# Mutating a minibinder against thioredoxin

The site on this thioredoxin posed a mixed chemical problem. Its loops presented backbone amides and carbonyls among proline, valine and tryptophan side chains, while a neighbouring helix carried histidine, arginine and lysine. A binder had to cover nonpolar surface without stranding the polar groups around it. Every structure here was predicted, and every verdict on binding came from scoring those models, with nothing measured.

Target sequence: MLLKTQSMPIEIVKIHSAEEFKQLKSDYSEKILIIDFWAVWCSPCMMFAPVFEKLQKELYKEFIFVKVNVDEVGAIAQEYRITGIPTTLFIKNDKVIHKVVGAVNEDHLRRVLEKLRSFT

Starting binder, 73 residues: MSLVEKLVEKAKEILEEDVEYYDGVKAEVIGGDVYVYGYVRAYEDDEEYKFIWIFHFYKVGDKWKYRVAVMQQ

Predicted complex (target, then binder):
Amino acid sequence: MLLKTQSMPIEIVKIHSAEEFKQLKSDYSEKILIIDFWAVWCSPCMMFAPVFEKLQKELYKEFIFVKVNVDEVGAIAQEYRITGIPTTLFIKNDKVIHKVVGAVNEDHLRRVLEKLRSFT
Amino acid sequence: MSLVEKLVEKAKEILEEDVEYYDGVKAEVIGGDVYVYGYVRAYEDDEEYKFIWIFHFYKVGDKWKYRVAVMQQ
């Protein structure tokens, strides 16, 4: 097994199992994970995706951007009690530090991230 | 209580009692499915945001299931 504890992912991390998610949280426990919960049938999720992608391209050195398809890995969505999508969870040290429900615009998400930068 | 009314009440339970609506809750029936729209206010740092919560209720066999999408107005 390759050890991946220091380098930041360059691309969005796509989670395909609960075990992958557990490993990601362990590997990057000190970083803020930004998790987009989405599904193929969700039109607002499709509208949100470009916002999420834009921010990932700008901020990947600072944050870990993650996507979880709720139909593929429903157990993760159930664990975090995701009731509507898209939902963006923010996790650090295996704790949810913030939650944004809905396809929000870029300015909204940037304000959240600025607030969370002070979280240490 | 009608089926639609029961599903509207289900949607309100999912949204919880503390939610503030800016234009109520509306429903429509399309092809045997029921769509419930919750027009919801939320606040982030005293900034008001308006969302539409879209509940899509559908049958699989004899059971009702649902899925929920949320968009900013």

In the starting model, the binder's fourth strand ran along the target's loops. Binder V68 and V70 made backbone hydrogen bonds with target I85, and binder V70 and Q72 did so with target A103. On the same strand, R67 lay against target W41, and A69 and M71 against target P44. From the third strand, Y49 met target H108 and R111, F51 met target V104, and W53 met target V101. Binder E44 and D45 formed salt bridges with target K115.

Each mutant was compared with the template, meaning the best design at that point.

## D18N

Changing D18 in the binder's first helix to asparagine was predicted to strengthen binding. The aspartate had no steady partner, whereas the asparagine rested against target T83 and hydrogen-bonded to it. An amide can donate as well as accept hydrogen bonds and is cheaper to take out of water than a carboxylate, which probably suited this neutral neighbour. The mutant became the template.

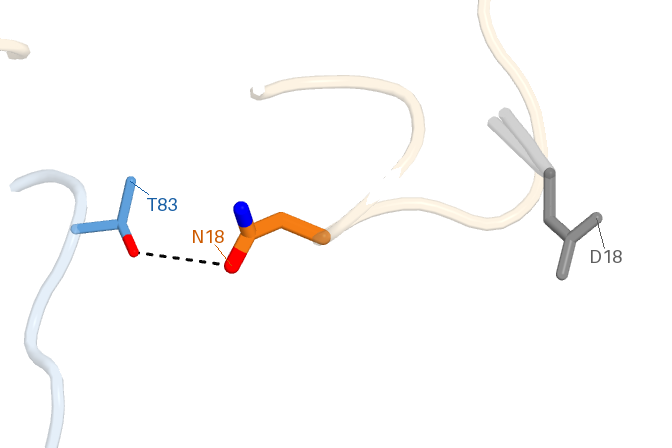
D18N beside target T83, with the old binder laid onto the new pose, the old side chain in gray, the new in orange and the target in blue. Dashes in these pictures mark polar contacts in a single prediction; only those that persist from model to model count as bonds in the text.

## Q72E

Q72E, on the fourth strand, outperformed the template in silico. Like the glutamine, the glutamate touched target V104 and hydrogen-bonded to the backbone of target N105. It added a hydrogen bond to target H108 and restored the backbone pairing with target A103 seen in the starting model. Elsewhere, binder M71 reached target M47, while binder E44 lost its hydrogen bond to target H98. A carboxylate is a good acceptor for a histidine NH, which may explain the gain. Q72E was carried forward.

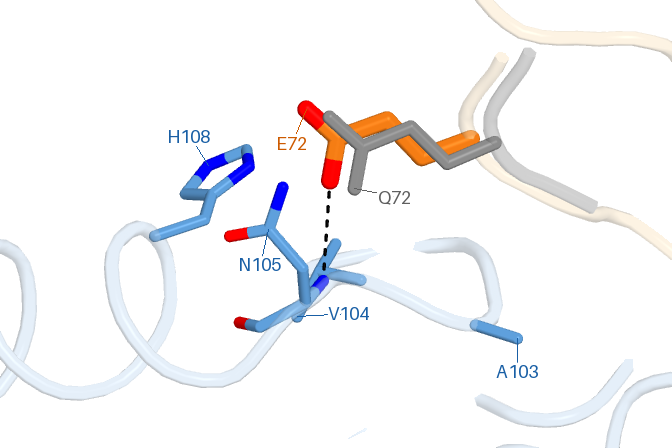
Q72E with target A103, V104, N105 and H108.

## M71I

Predicted binding was about the same with M71I, one position back along the strand. Isoleucine kept the methionine's contacts with target P44 and M47 and also touched target A103. Either hydrophobic side chain seemed able to cover this patch, and the template kept M71.

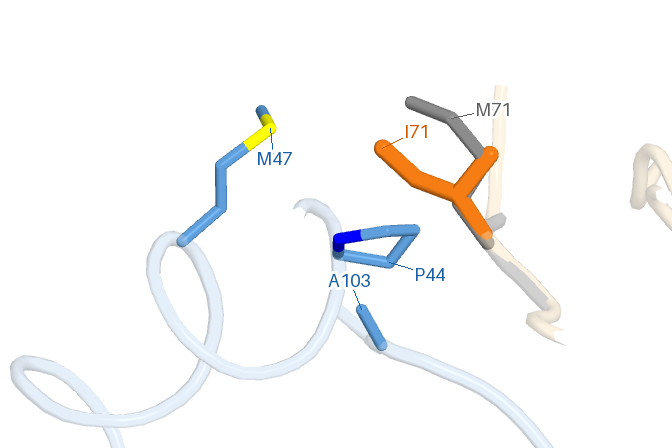
M71I with target P44, M47 and A103.

## N18S, F51I and R67L

Together, N18S, F51I and R67L had a strongly negative predicted effect. In the template, binder N18 had engaged target T83, binder F51 had covered target G102 and V104, and binder R67 had leaned on target W41. The mutant could not be placed reliably on the target, so its contacts were unknown. All three side chains became smaller, perhaps loosening several parts of the interface at once, but the loss could not be assigned to any one mutation. None was kept.

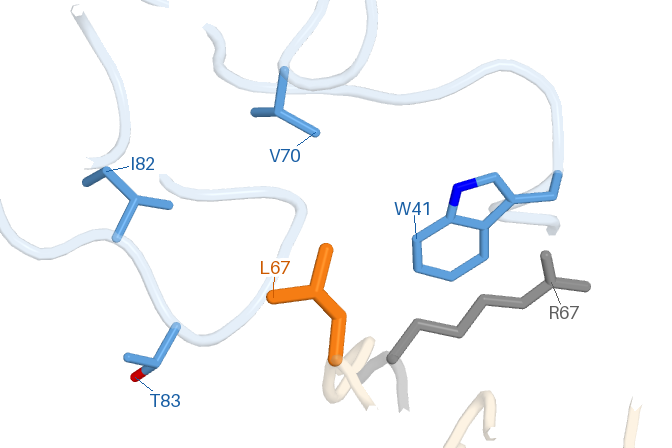
R67L, from the triple mutant, with the target's W41, V70, I82 and T83.

## G31N

The binder loop mutation G31N left predicted binding essentially unchanged. Neither glycine nor asparagine made lasting contact with the target, and the loop apparently had room for a side chain. G31 stayed.

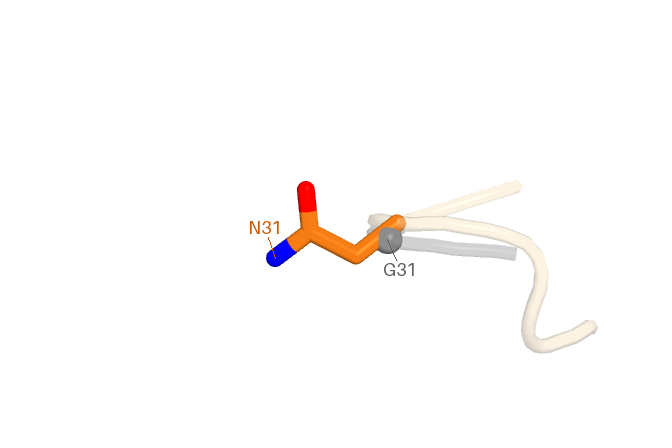
G31N, with no target residue near enough to be drawn.

## R67V

R67V, on the fourth strand, was far inferior by the score and was dropped. Valine still touched target W41, and the only contact lost was between binder F51 and target G102, so the contacts alone hardly explained the size of the effect. Arginine can lay its long chain and flat, charged end across an indole ring, and a short branched side chain may have been a poor substitute.

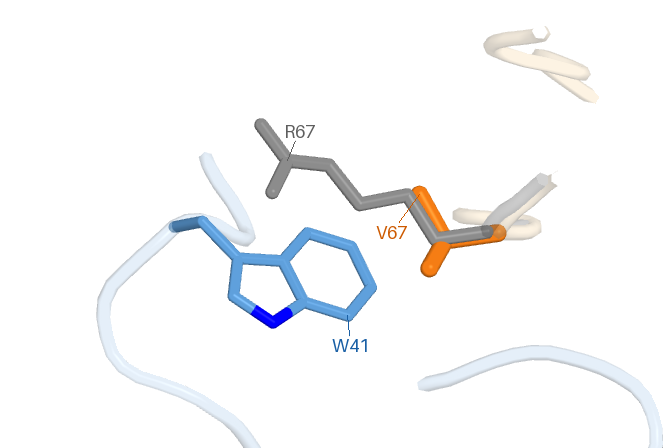
R67V beside target W41.

## E47D

Shortening the third-strand residue E47 to aspartate made no appreciable difference to predicted binding. The glutamate had formed a salt bridge with target R111, while the aspartate had no persistent target contact. That bridge was probably worth little, as is common when water competes for both charges. The template was retained.

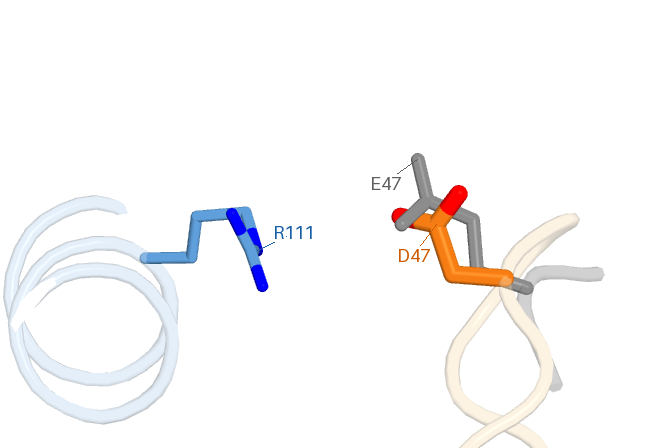
E47D beside target R111.

## D45Y

With D45Y, in a binder loop, the predicted effect was neutral. The salt bridge to target K115 gave way to a tyrosine lying against target H98, V112 and K115. The added packing may have roughly repaid the lost charge pair, and the mutation was not adopted.

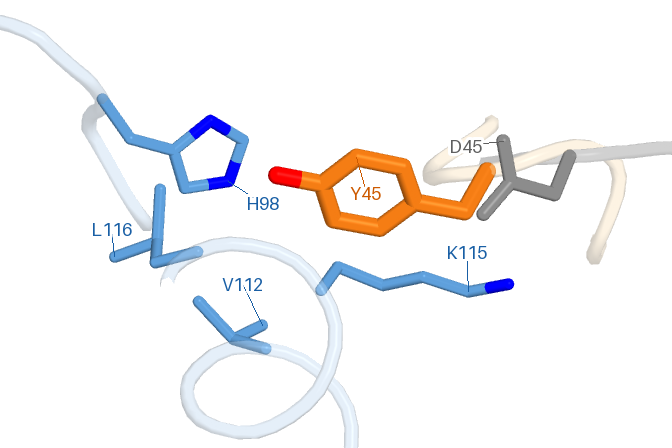
D45Y with target H98, V112, K115 and L116.

## V70Q

V70Q, in the middle of the paired fourth strand, was predicted to weaken binding sharply. Glutamine preserved the backbone hydrogen bonds to target I85 and A103 and still touched target G84 and V101, but lost the valine's contact with target G102. Binder N18 also came away from target T83, and binder F51 from target G102. A longer, polar side chain probably fitted badly against this glycine and valine surface and disturbed its neighbours. V70 remained.

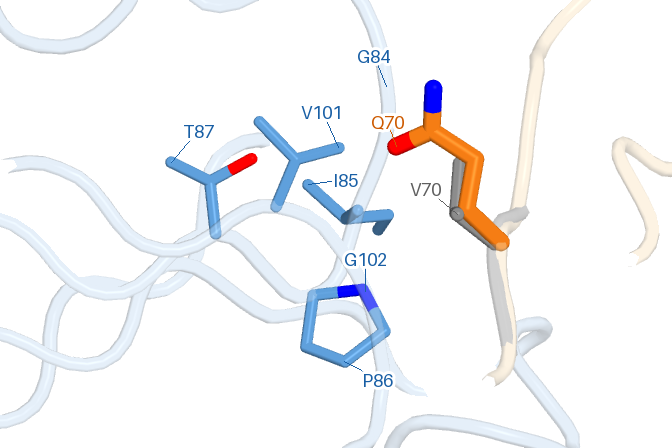
V70Q with target G84, I85, P86, T87, V101 and G102.

## Y49D

The third-strand mutant Y49D underperformed badly in silico and was set aside. Tyrosine had rested on target H108 and hydrogen-bonded to target R111, whereas aspartate only grazed the histidine. Binder D45 also lost its salt bridge to target K115, binder M71 its contact with target M47, and binder E72 its contact with target V104. Although an acid might seem a natural partner for this basic helix, the reach and broad face of the ring appeared to matter more.

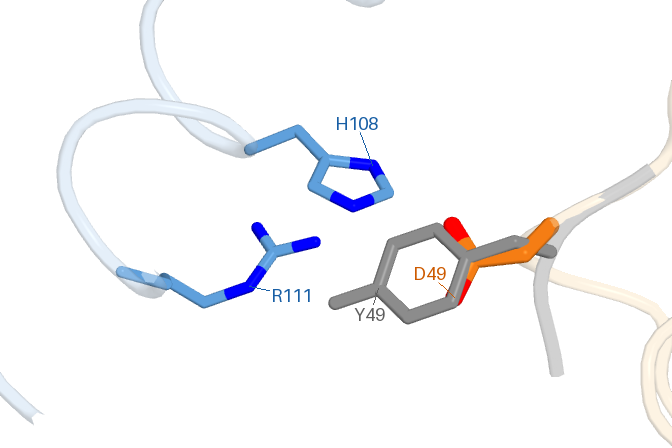
Y49D with target H108 and R111.

## E47Q

E47Q came out about level with the template by the score. Removing the charge reduced the salt bridge with target R111 to a glancing contact. As with E47D, the result suggested that this ion pair was dispensable. The template did not change.

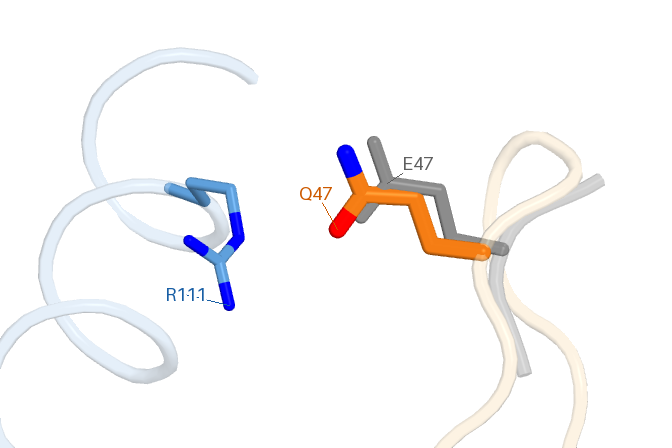
E47Q beside target R111.

## A42E, E47I and F51K

Predicted binding was stronger when A42E, E47I and F51K were combined. Binder position 42, on the second strand, made no steady target contact before or after. Binder I47 lay against target R111 in place of the salt bridge. Binder K51 gave up the phenylalanine's contacts with target G102 and V104 and hydrogen-bonded to the backbone of target V101, while binder E44 regained its hydrogen bond to target H98.

Lysine can donate to an exposed carbonyl, and isoleucine both favors strands and can cover an arginine's aliphatic stem. Either might have helped, but no mutant separated the three mutations. All entered the template.

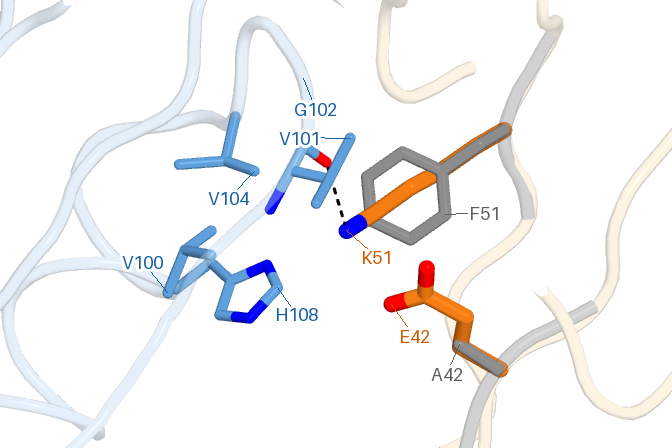
F51K and A42E with target V100, V101, G102, V104 and H108.

## I47F

On this template, I47F neither strengthened nor weakened predicted binding noticeably. Phenylalanine sat against target R111 as isoleucine had, and found no new partner. The position again looked tolerant of different chemistry, and I47 was kept.

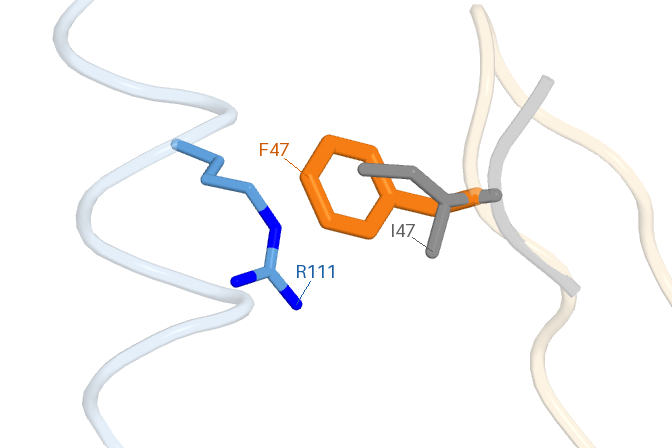
I47F beside target R111.

## V68H

The predicted effect of V68H, on the fourth strand, was strongly negative. Valine had rested on target G84 while its backbone paired with target I85. Histidine touched target T83 and G84 and hydrogen-bonded to their backbone, but the pairing with target I85 disappeared, as did the packing of binder N18 against target T83. The ring probably pushed the strand out of position, a cost its new bonds did not repay. The mutant was discarded.

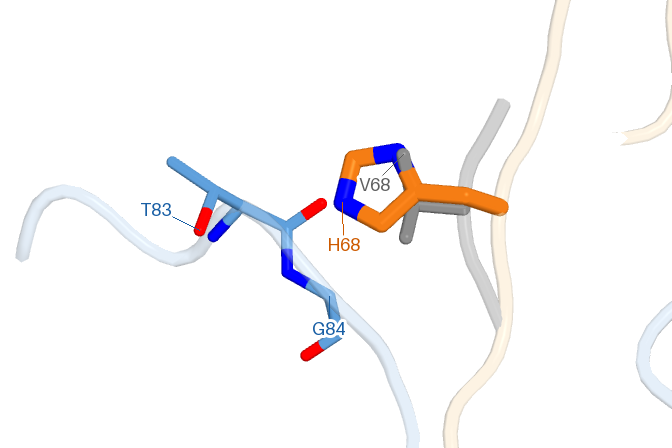
V68H with target T83 and G84.

## V70I

V70I performed much like the template in silico. Isoleucine retained the contacts with target G84, V101 and G102 and the backbone bonds to target I85 and A103, while binder W53 gained a contact with target T83. Set beside V70Q, this suggested that a little extra bulk was acceptable if the side chain stayed nonpolar and β-branched. The template kept valine.

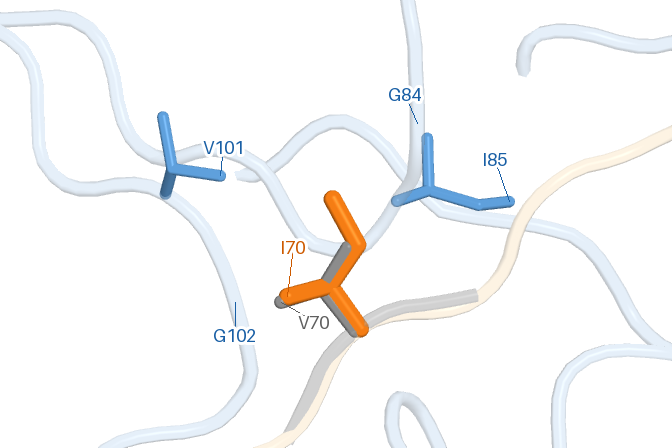
V70I with target G84, I85, V101 and G102.

## V68I

Little changed in predicted binding with V68I. Isoleucine reached target T83 as well as G84, as histidine had, but it preserved the backbone pairing with target I85. That contrast pointed to the pairing as more valuable than extra contact with the loop. V68 stayed in place.

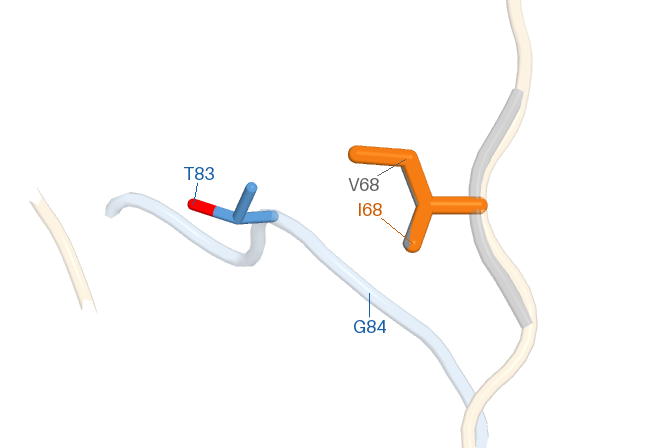
V68I with target T83 and G84.

## E44Q, R67A and V70T

The combination of E44Q, R67A and V70T was predicted to weaken binding greatly, and no dependable bound arrangement emerged. The mutations removed the charge that binder E44 had offered target K115, cut back the arginine beside target W41, and put a hydroxyl where binder V70 had met target G84, V101 and G102. R67V and V70Q made the latter two plausible causes, though their separate effects were unknown. The template stood.

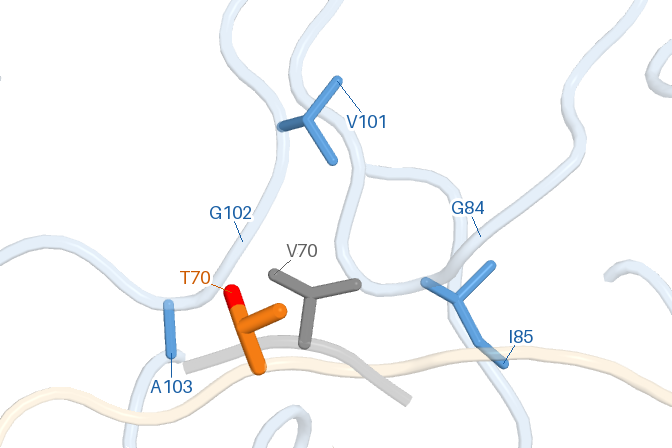
V70T, from the triple mutant, with target G84, I85, V101, G102 and A103.

## The design with D18N, A42E, E47I, F51K and Q72E

The best design overall carried these five mutations. It was far superior to the starting binder by the score, and its interface was modelled with confidence.

Final sequence: MSLVEKLVEKAKEILEENVEYYDGVKAEVIGGDVYVYGYVREYEDDIEYKKIWIFHFYKVGDKWKYRVAVMEQ

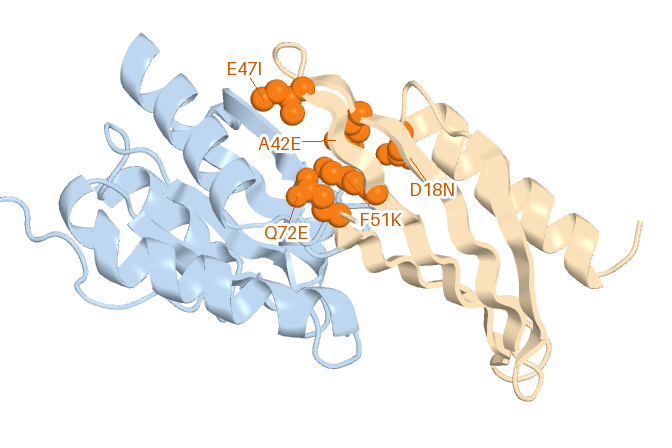
The whole final complex, with the target in pale blue, the binder in pale orange and the side chains that differ from the start as orange spheres.

## What this target wanted from a binder

The predictions favored a binder strand paired with the backbone of target I85 and A103, carrying valine or isoleucine at binder positions 68 and 70. Around that core they favored binder R67 against target W41 and binder Y49 against target H108 and R111, with methionine or isoleucine at binder position 71 over target P44 and M47.

Polar groups were favored where they found a specific partner: an amide at binder position 18 for target T83, and a carboxylate at binder position 72 for target H108. Binder K51, bonded to the backbone of target V101, was supported only in company with E42 and I47. The salt bridges from binder positions 45 and 47 could each be given up at little predicted cost.

The changes to avoid, by these predictions, were larger polar side chains at binder positions 68 and 70, even ones offering new hydrogen bonds, and short replacements for binder R67 or Y49.